The binder covers a surface of a YheU family protein from Gammaproteobacteria made up of its extended N-terminal segment, the short helical stretches that follow, a patch of strand and the C-terminal tail.

Target sequence: MDDSAPLHPVRVPPEALSSEALEQLIEEFVTREGTDYGGMDFPLASKTADVLNQLRSGDAIIVYDPSEQSVNIVTRRVADQILPD

Starting nanobody (VHH): QVQLQESGGGLVQAGGSLRLSCAASGTTVSRSINGWYRQAPGKERELVAGIFSNGIIDYADSVKGRFTISRDNAKNTVYLQMNSLKPEDTAVYYCAVLRRGGRSSSSLKPYWGQGTQVTVSS

Predicted structure:
């Protein structure tokens, strides 16, 4: 009965993820945004801190999509396109 | 109206086992993100284990292989089986349910139990 309800995506607070899961999502986000090019060695720790600040400010958002069975970090612009509110 | 009642905590020797239970009312655990958190004195509350509505499970590295989160949907109850307990597992353990605030809300509202003390002696 309850399984038939719409399963739209939701915002997930970072505290709902283990540190290890969050770090993995951050690394995937950094790679997806194409910030690791040109051979310049910008430390992952610095990029991680930047994404954590974006999560705190709302410029990046963790989205759980039950129908796609996925958890991802996206930009606020993308989140605004896929979240109903 | 959401109520979470933890049970199963206590004093146990290192190497022992405990099973925590979180009985929920006013919400359906199978449609929520559920978690067990712990807070030791002087430390921040940390996620120990989480289970998503689709069944994906997330463990802190410090407990992988020793702890198991599960749900019994018929009893509307979330469990944490804790094996091979260590003194560093000593903490207050909290059950959490993160659920939608309304039918079209894309935000999750957290609900917390009162906590149950787990003390592991050496």
């Amino acid at each position: 009965m309850d399984d038939s309800a719409p399963l739209h995506p939701v915002r997930v607070p970072p505290e709902a993820l283990s540190s290890e899961a969050l770090e993995q999502l951050i690394e995937e986000f950094v790679t997806r945004e194409g910030t690791d090019y040109g051979g310049m060695d910008f430390p992952l720790a610095s990029k991680t801190a930047d994404v954590l600040n974006q999560l705190r400010s709302g410029d990046a958002i963790i989205v759980y999509d039950p129908s796609e069975q996925s958890v991802n970090i996206v930009t606020r612009r993308v989140a605004d396109q896929i979240l109903p509110d | 109206q959401v109520q979470l009642q933890e049970s199963g905590g206590g004093l146990v020797q290192a190497g022992g086992s405990l099973r925590l239970s979180c009985a929920a009312s006013g919400t359906t655990v199978s449609r929520s993100i559920n978690g067990w958190y712990r807070q030791a004195p002087g430390k921040e509350r940390e996620l120990v284990a989480g289970i998503f509505s689709n069944g994906i499970i997330d463990y802190a590295d410090s407990v992988k292989g020793r702890f198991t989160i599960s749900r019994d949907n018929a009893k509307n109850t979330v469990y944490l089986q804790m094996n091979s307990l260590k003194p560093e597992d000593t903490a207050v353990y909290y059950c959490a349910v993160l659920r939608r605030g309304g039918r079209s809300s894309s935000s999750l509202k957290p609900y917390w139990g009162q906590g149950t003390q787990v003390t592991v002696s050496s």

The structures and effects on binding described here are a prediction model's estimates, and none has been measured. Numbering runs sequentially along each chain instead of following an antibody scheme, and residues belong to the binder unless marked as the target's.

At the start, CDR2 sets Phe52 against target Leu17, Tyr64 and Val71. CDR3 follows target residues 8 to 13 with Leu98, Arg100, Ser106 and Leu108, and Ser106 also reaches the tail. Framework residues Tyr37, Leu47 and Asp61 meet the target between Glu15 and Glu20. Each variant is made from the baseline, the best design so far, and compared with it.

Ser32Thr/Asn54Gly/Asp58Asn/Ser104Tyr improves predicted binding and becomes the baseline. In CDR2, Gly54 gives up side-chain contacts with target Tyr64 and Gln69 but keeps the backbone hydrogen bond to that tyrosine. Asn58 loses the bond to the side chain of target Ser18, keeps the one to its backbone, and now rests against target Leu17 and Ala21. Nearby, Phe52 reaches target Val12 and the Tyr59 backbone bonds to target Ser18. A neutral amide may suit this partly nonpolar patch better than a carboxylate. Thr32 in CDR1 and Tyr104 in CDR3 make little or no contact, but the gain cannot be assigned to any one substitution.

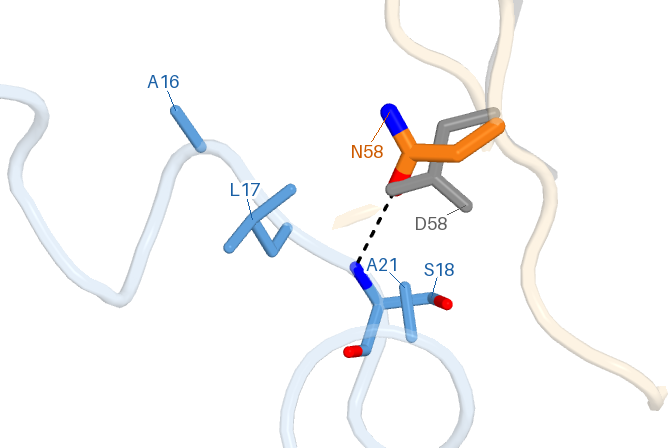
Asp58Asn beside target Leu17, Ser18 and Ala21, with the old side chain gray, the new one orange and target residues blue. Each close-up shows one of several predicted models, with close polar atoms joined by dashes; some don't hold up in repeat predictions, and the text doesn't count them.

Gly54Met/Ile56Leu greatly reduces predicted binding. In the baseline, Gly54 bonds to target Tyr64 and Ile56 lies against target Gln69. The variant cannot be placed reliably, so its contacts are unknown, but a long methionine or a differently branched leucine may fit this CDR2 turn poorly.

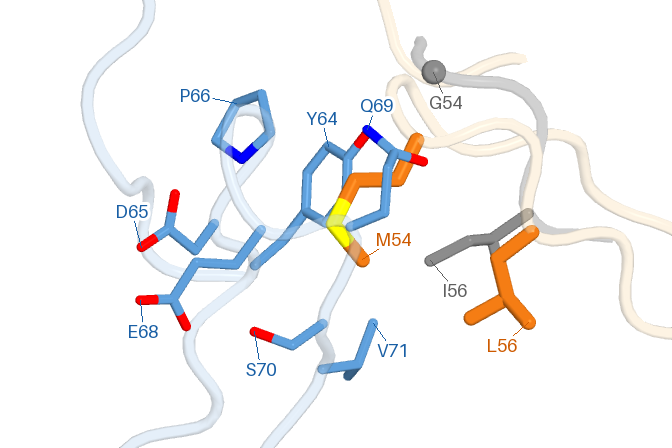
Gly54Met/Ile56Leu laid onto the baseline pose, near target Tyr64 and Gln69.

With Arg31Tyr/Arg100Leu/Arg103His/Tyr104Met, the nanobody is far less likely to bind, by the model, and has no dependable pose. Arg31, Arg103 and Tyr104 only graze the target, whereas Arg100 hydrogen-bonds to the backbone and side chain of target His8 and lies against target Val10. Leucine cannot supply those bonds, which makes it the main suspect.

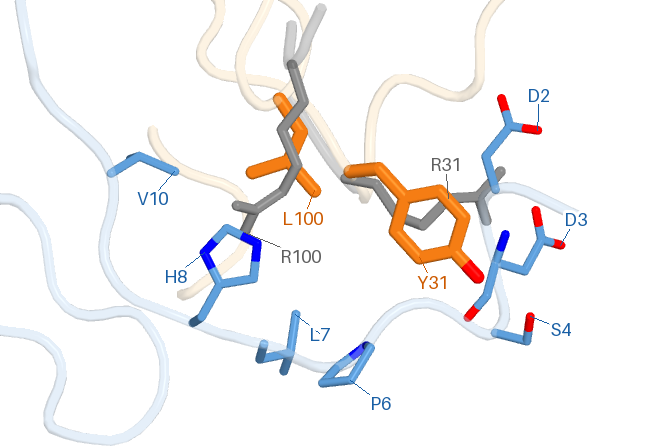
Arg100Leu and Arg31Tyr on the baseline pose, with target Asp2, Asp3, His8 and Val10.

Tyr104Asn/Ser105Gly leaves predicted binding essentially unchanged, and the baseline stays. Where tyrosine made only light contact, Asn104 bonds to target His8 and Asp85 and sits against target Pro84, while position 105 remains peripheral. Arg31 and Arg100 also gain contacts near the target's N-terminus. However, Ser106 loses hydrogen bonds to target Arg11 and Asp85, so gains and losses may cancel.

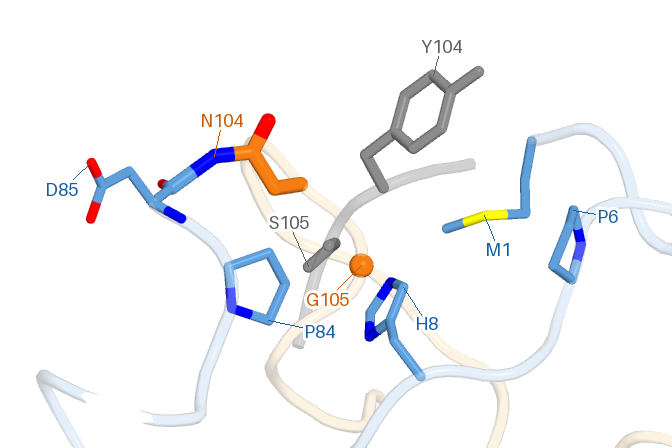
Tyr104Asn/Ser105Gly near target His8, Pro84 and Asp85.

Phe52Thr/Tyr59Leu/Ser105Asn/Leu108Asn sharply reduces predicted binding, and no convincing complex forms. Small polar side chains replace both the Phe52 ring, seated among target Val12, Leu17, Tyr64 and Val71, and Leu108, which covers target Val10. Lost hydrophobic packing is a plausible cause, though changing Tyr59 beside target Ser18 or the lightly engaged Ser105 could contribute.

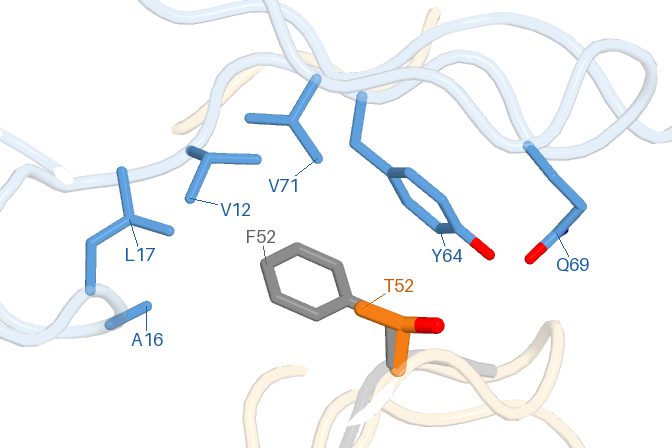
Phe52Thr on the baseline pose, among target Val12, Leu17, Tyr64 and Val71.

For Gly54Pro/Gly101Ser/Arg103Gly/Ser105Gly, the model finds binding much less likely and settles on no clear pose. Of the original residues, only Gly54 has a firm contact, its backbone bond to target Tyr64. Proline restricts the backbone and lacks an amide hydrogen, so it may distort that turn. Redistributing glycines in CDR3 could also alter the loop's shape.

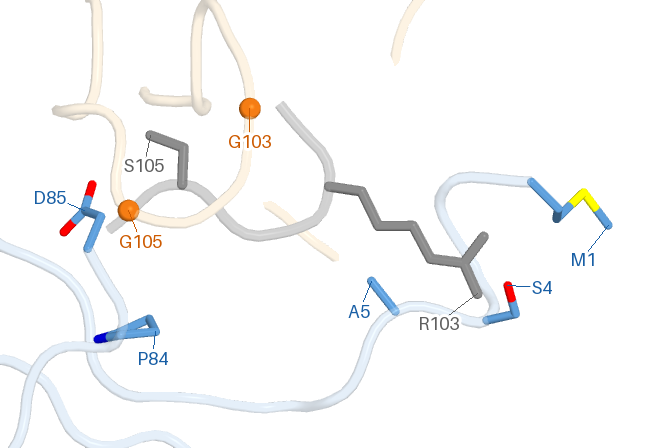
Ser105Gly and Arg103Gly on the baseline pose, near target Met1, Ala5 and Asp85.

Arg31Ser/Phe52Ala also greatly reduces predicted binding, leaving the binder's position uncertain. Arg31 in CDR1 merely brushes target Asp2 and Asp3, although its charge complements theirs. The larger loss is probably Phe52, since a methyl group cannot fill the space its ring occupies between target Leu17 and Tyr64.

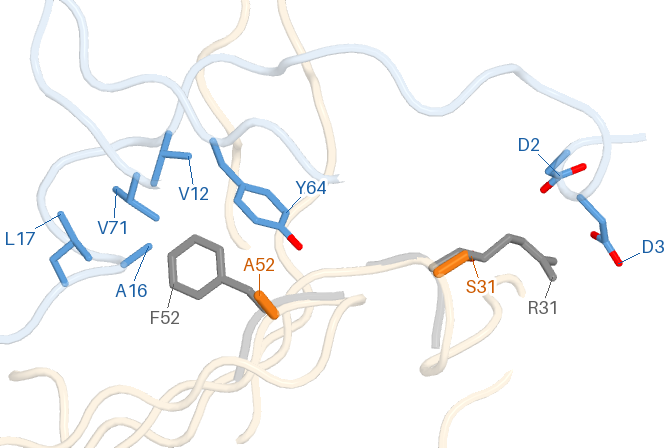
Phe52Ala and Arg31Ser on the baseline pose, with target Asp2, Asp3, Leu17 and Tyr64.

Tyr59Phe/Ser106Thr makes binding far less likely, by the model, and yields no trustworthy pose. Tyr59 bonds to target Ser18 through its backbone, which phenylalanine could also do. Ser106 is closely surrounded, pairing backbone to backbone with target Arg11, bonding to target Asp85 and touching target Leu83 and Pro84. Threonine's extra methyl may crowd this site, but an effect of the lost tyrosine hydroxyl cannot be excluded.

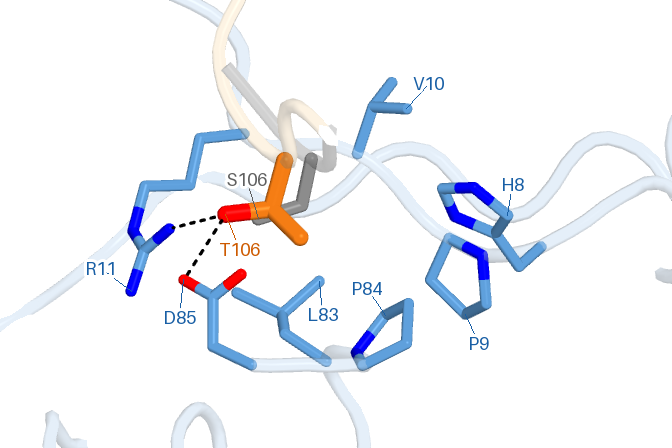
Ser106Thr among target Arg11, Leu83, Pro84 and Asp85.

With Gly54Glu/Ile56Asp/Tyr59Trp/Arg100Gln, predicted binding falls steeply and no reliable arrangement emerges. Two carboxylates enter the turn that meets target Tyr64 and Gln69, where the target's nearby Asp65 and Glu68 could repel them. Glutamine may also be too short to reproduce the bonds from Arg100 to target His8, and tryptophan adds bulk at the position that bonds to target Ser18.

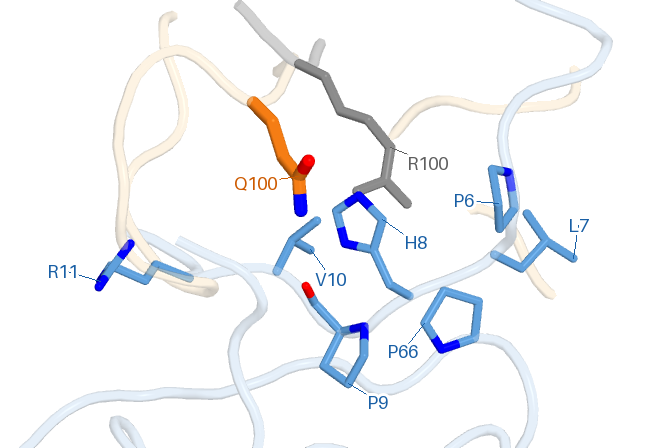
Arg100Gln on the baseline pose, beside target His8 and Val10.

Gly54Pro/Arg100Glu/Arg103Ile/Ser106Ala is much less likely to bind, by the model, which cannot place it with confidence. Besides changing the peripheral Arg103, it constrains the turn at target Tyr64, reverses the charge facing target His8, and removes the hydroxyl that bonds to target Arg11 and Asp85. Any of these could account for the drop.

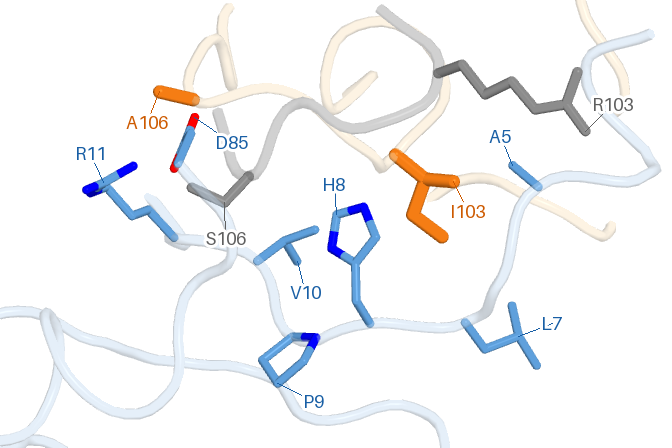
Ser106Ala and Arg103Ile on the baseline pose, near target Ala5, His8, Arg11 and Asp85.

Asn58Leu/Arg99Lys/Tyr104Glu/Ser105Thr brings a large reduction in predicted binding, with no well-defined complex. Leucine cannot make the side-chain bond from Asn58 to the backbone of target Ser18, and Glu104 would put negative charge near the target's acidic C-terminus. Arg99 has no lasting contact and Ser105 only slight ones, so contacts say little about their part.

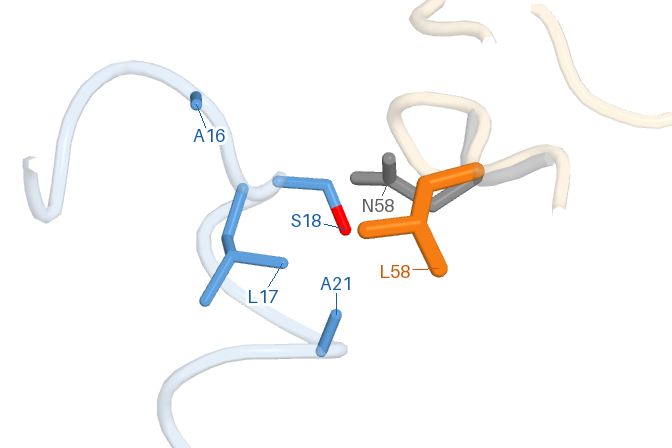
Asn58Leu on the baseline pose, beside target Leu17, Ser18 and Ala21.

Leu98Phe/Gly101Leu is more likely to bind, by the model, and both substitutions pass into the baseline. Leu98 in CDR3 touched target Pro13, and the broader phenylalanine covers both that proline and target Ala16, plausibly a better match for this nonpolar surface. Ser105 also gains a hydrogen bond to target Asp85. Position 101 has no steady contact before or after, though leucine might help by limiting the loop's flexibility.

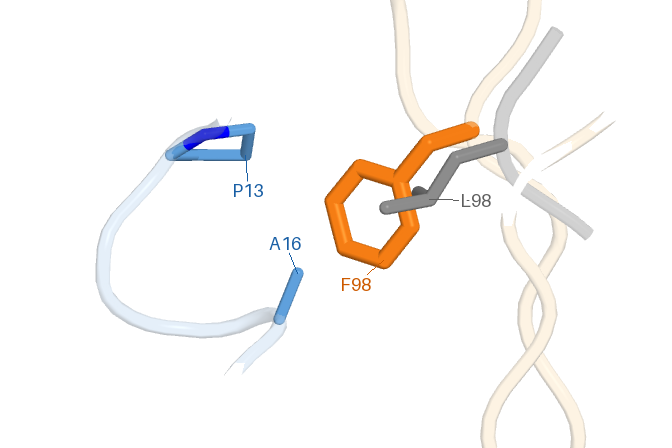
Leu98Phe beside target Pro13 and Ala16.

Arg31Phe/Ile33Tyr/Ser53Gln/Arg100His greatly reduces predicted binding relative to this new baseline, and the binder shifts on the target. Tyr33 bonds to the backbone of target Ala16, which isoleucine only grazed, and position 31 stays marginal. Gln53, however, loses the serine's bond to target Tyr64, and His100 rests on target Pro6 in place of target His8 and Val10. Contacts from Asn58, Asp61 and Phe98 are lost too, so the new bond appears to be outweighed by disruption across the interface.

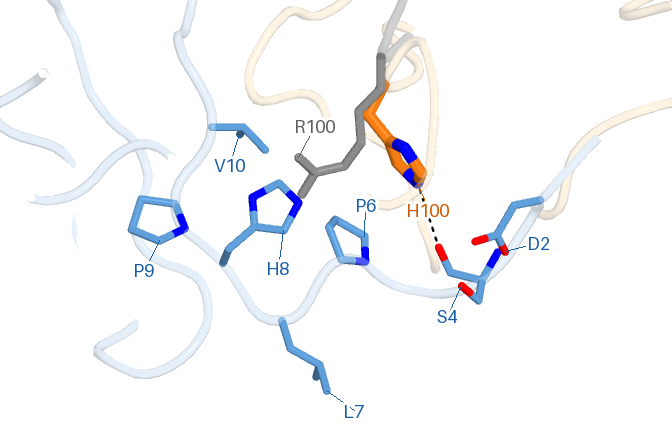
Arg100His with target Pro6, His8 and Val10.

Ile33Leu/Leu108Ile leaves the design far less likely to bind, by the model, and without a credible pose. Ile33 lightly touches target Val12, Ala16 and Tyr64, while Leu108 lies against target Val10. Both substitutions preserve size and hydrophobicity, so branching may matter, but the contacts do not explain so large an effect.

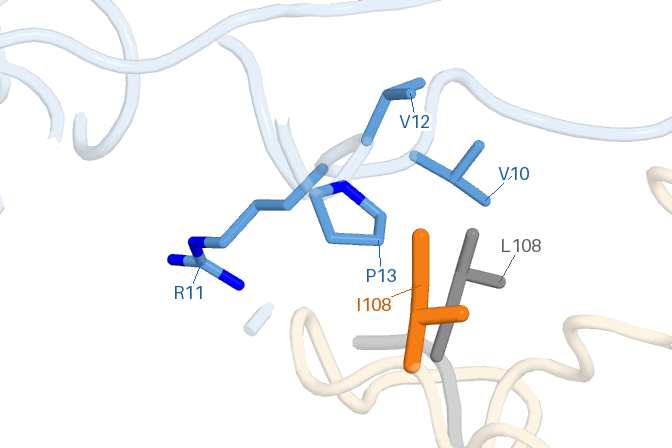
Leu108Ile on the baseline pose, near target Val10 and Pro13.

With Phe98Asp/Ser107Gly, predicted binding is strongly reduced and the complex is unresolved. Aspartate would put a charge where the ring covers target Pro13 and Ala16, neither of which can compensate for it. Glycine also removes the Ser107 hydroxyl that bonds to target Arg11, so both changes may hurt.

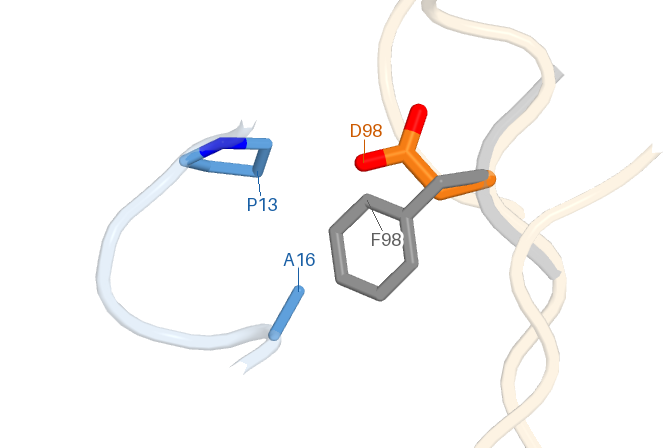
Phe98Asp on the baseline pose, facing target Pro13 and Ala16.

Phe52Tyr/Tyr104Ser makes predicted binding much worse, with no secure placement. Tyr104 bonds to target His8 through its backbone in this baseline, and both serine and asparagine have been accommodated at that position. Suspicion therefore falls on Tyr52, whose added hydroxyl may not fit among target Val12, Leu17, Tyr64 and Val71.

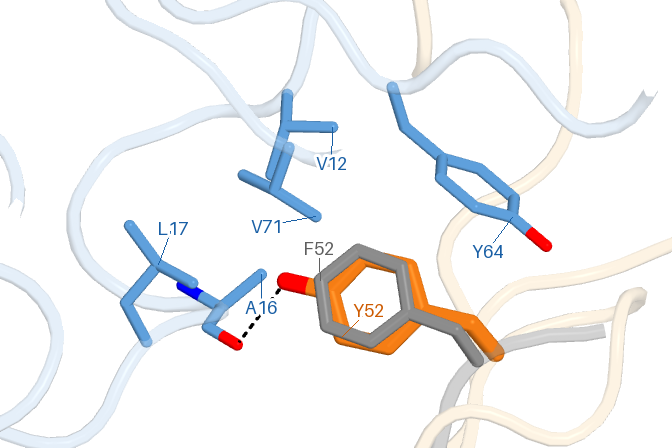
Phe52Tyr among target Val12, Leu17, Tyr64 and Val71.

Gly54Arg/Phe98Ile is far less likely to bind, by the model, and its orientation is uncertain. Arginine may be too bulky for the turn where Gly54 bonds to target Tyr64. Isoleucine is nonpolar, but it branches close to the backbone and may not reach target Pro13 as leucine and phenylalanine do.

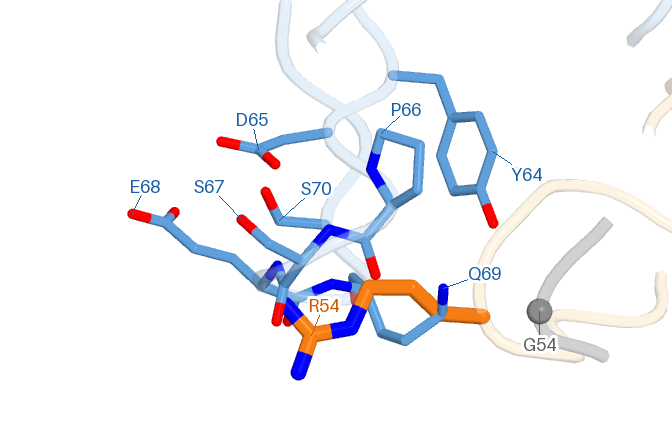
Gly54Arg on the baseline pose, near target Tyr64, Glu68 and Gln69.

Ser53Arg/Ser105Thr reduces predicted binding by a wide margin and gives no reliable pose. Ser53 bonds to target Tyr64, and Ser105 to target Asp85. Arginine is probably too long to reproduce the first bond, while threonine keeps a hydroxyl but may present it differently.

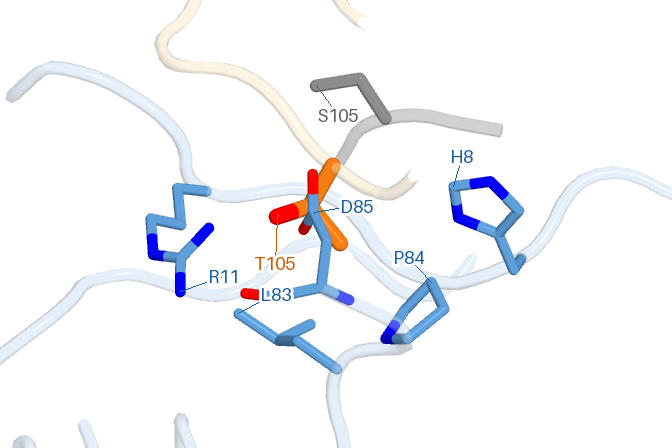
Ser105Thr near target His8, Arg11 and Asp85.

The best design overall carries Ser32Thr/Asn54Gly/Asp58Asn/Leu98Phe/Gly101Leu/Ser104Tyr. By the model, it is far more likely to bind than the starting nanobody, although its interface is predicted with only moderate confidence.

Final sequence: QVQLQESGGGLVQAGGSLRLSCAASGTTVSRTINGWYRQAPGKERELVAGIFSGGIINYADSVKGRFTISRDNAKNTVYLQMNSLKPEDTAVYYCAVFRRLGRYSSSLKPYWGQGTQVTVSS

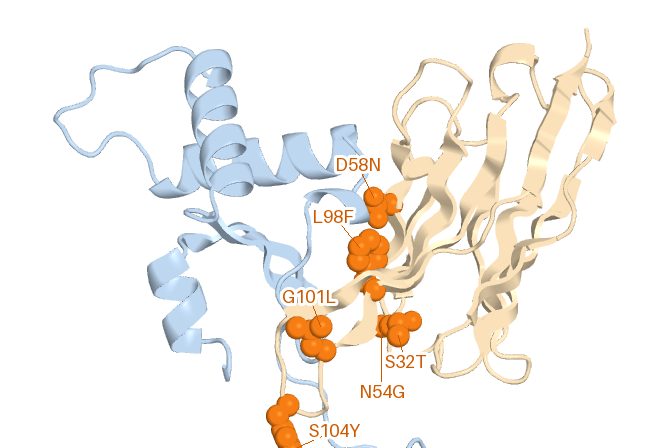
The final complex, with the target pale blue, the binder pale orange and side chains that differ from the start as orange spheres.

The predictions favor a binder that pairs closely fitted nonpolar side chains with hydrogen bonds to the target's exposed backbone and tail. Because substitutions always came in groups, the preference at each position is an inference. The nonpolar contacts are best served by phenylalanine at 52 against target Val12, Leu17, Tyr64 and Val71, phenylalanine at 98 over target Pro13 and Ala16, and leucine at 108 on target Val10. CDR2 does best with small residues, Ser53 and Gly54, beside target Tyr64, and with a neutral Asn58 at target Ser18. In CDR3, the model favors the reach and hydrogen bonding of Arg100 at target His8, and serines at 105 to 107 facing target Arg11 and Asp85, with some freedom at 104.

The predictions argue against shrinking the ring at 52 or adding a hydroxyl to it, putting proline or long side chains at 54, placing charge at 98, and replacing Arg100. Even conservative changes at 106 and 108 call for caution, and a new contact is not expected to help if it displaces those already holding the interface together.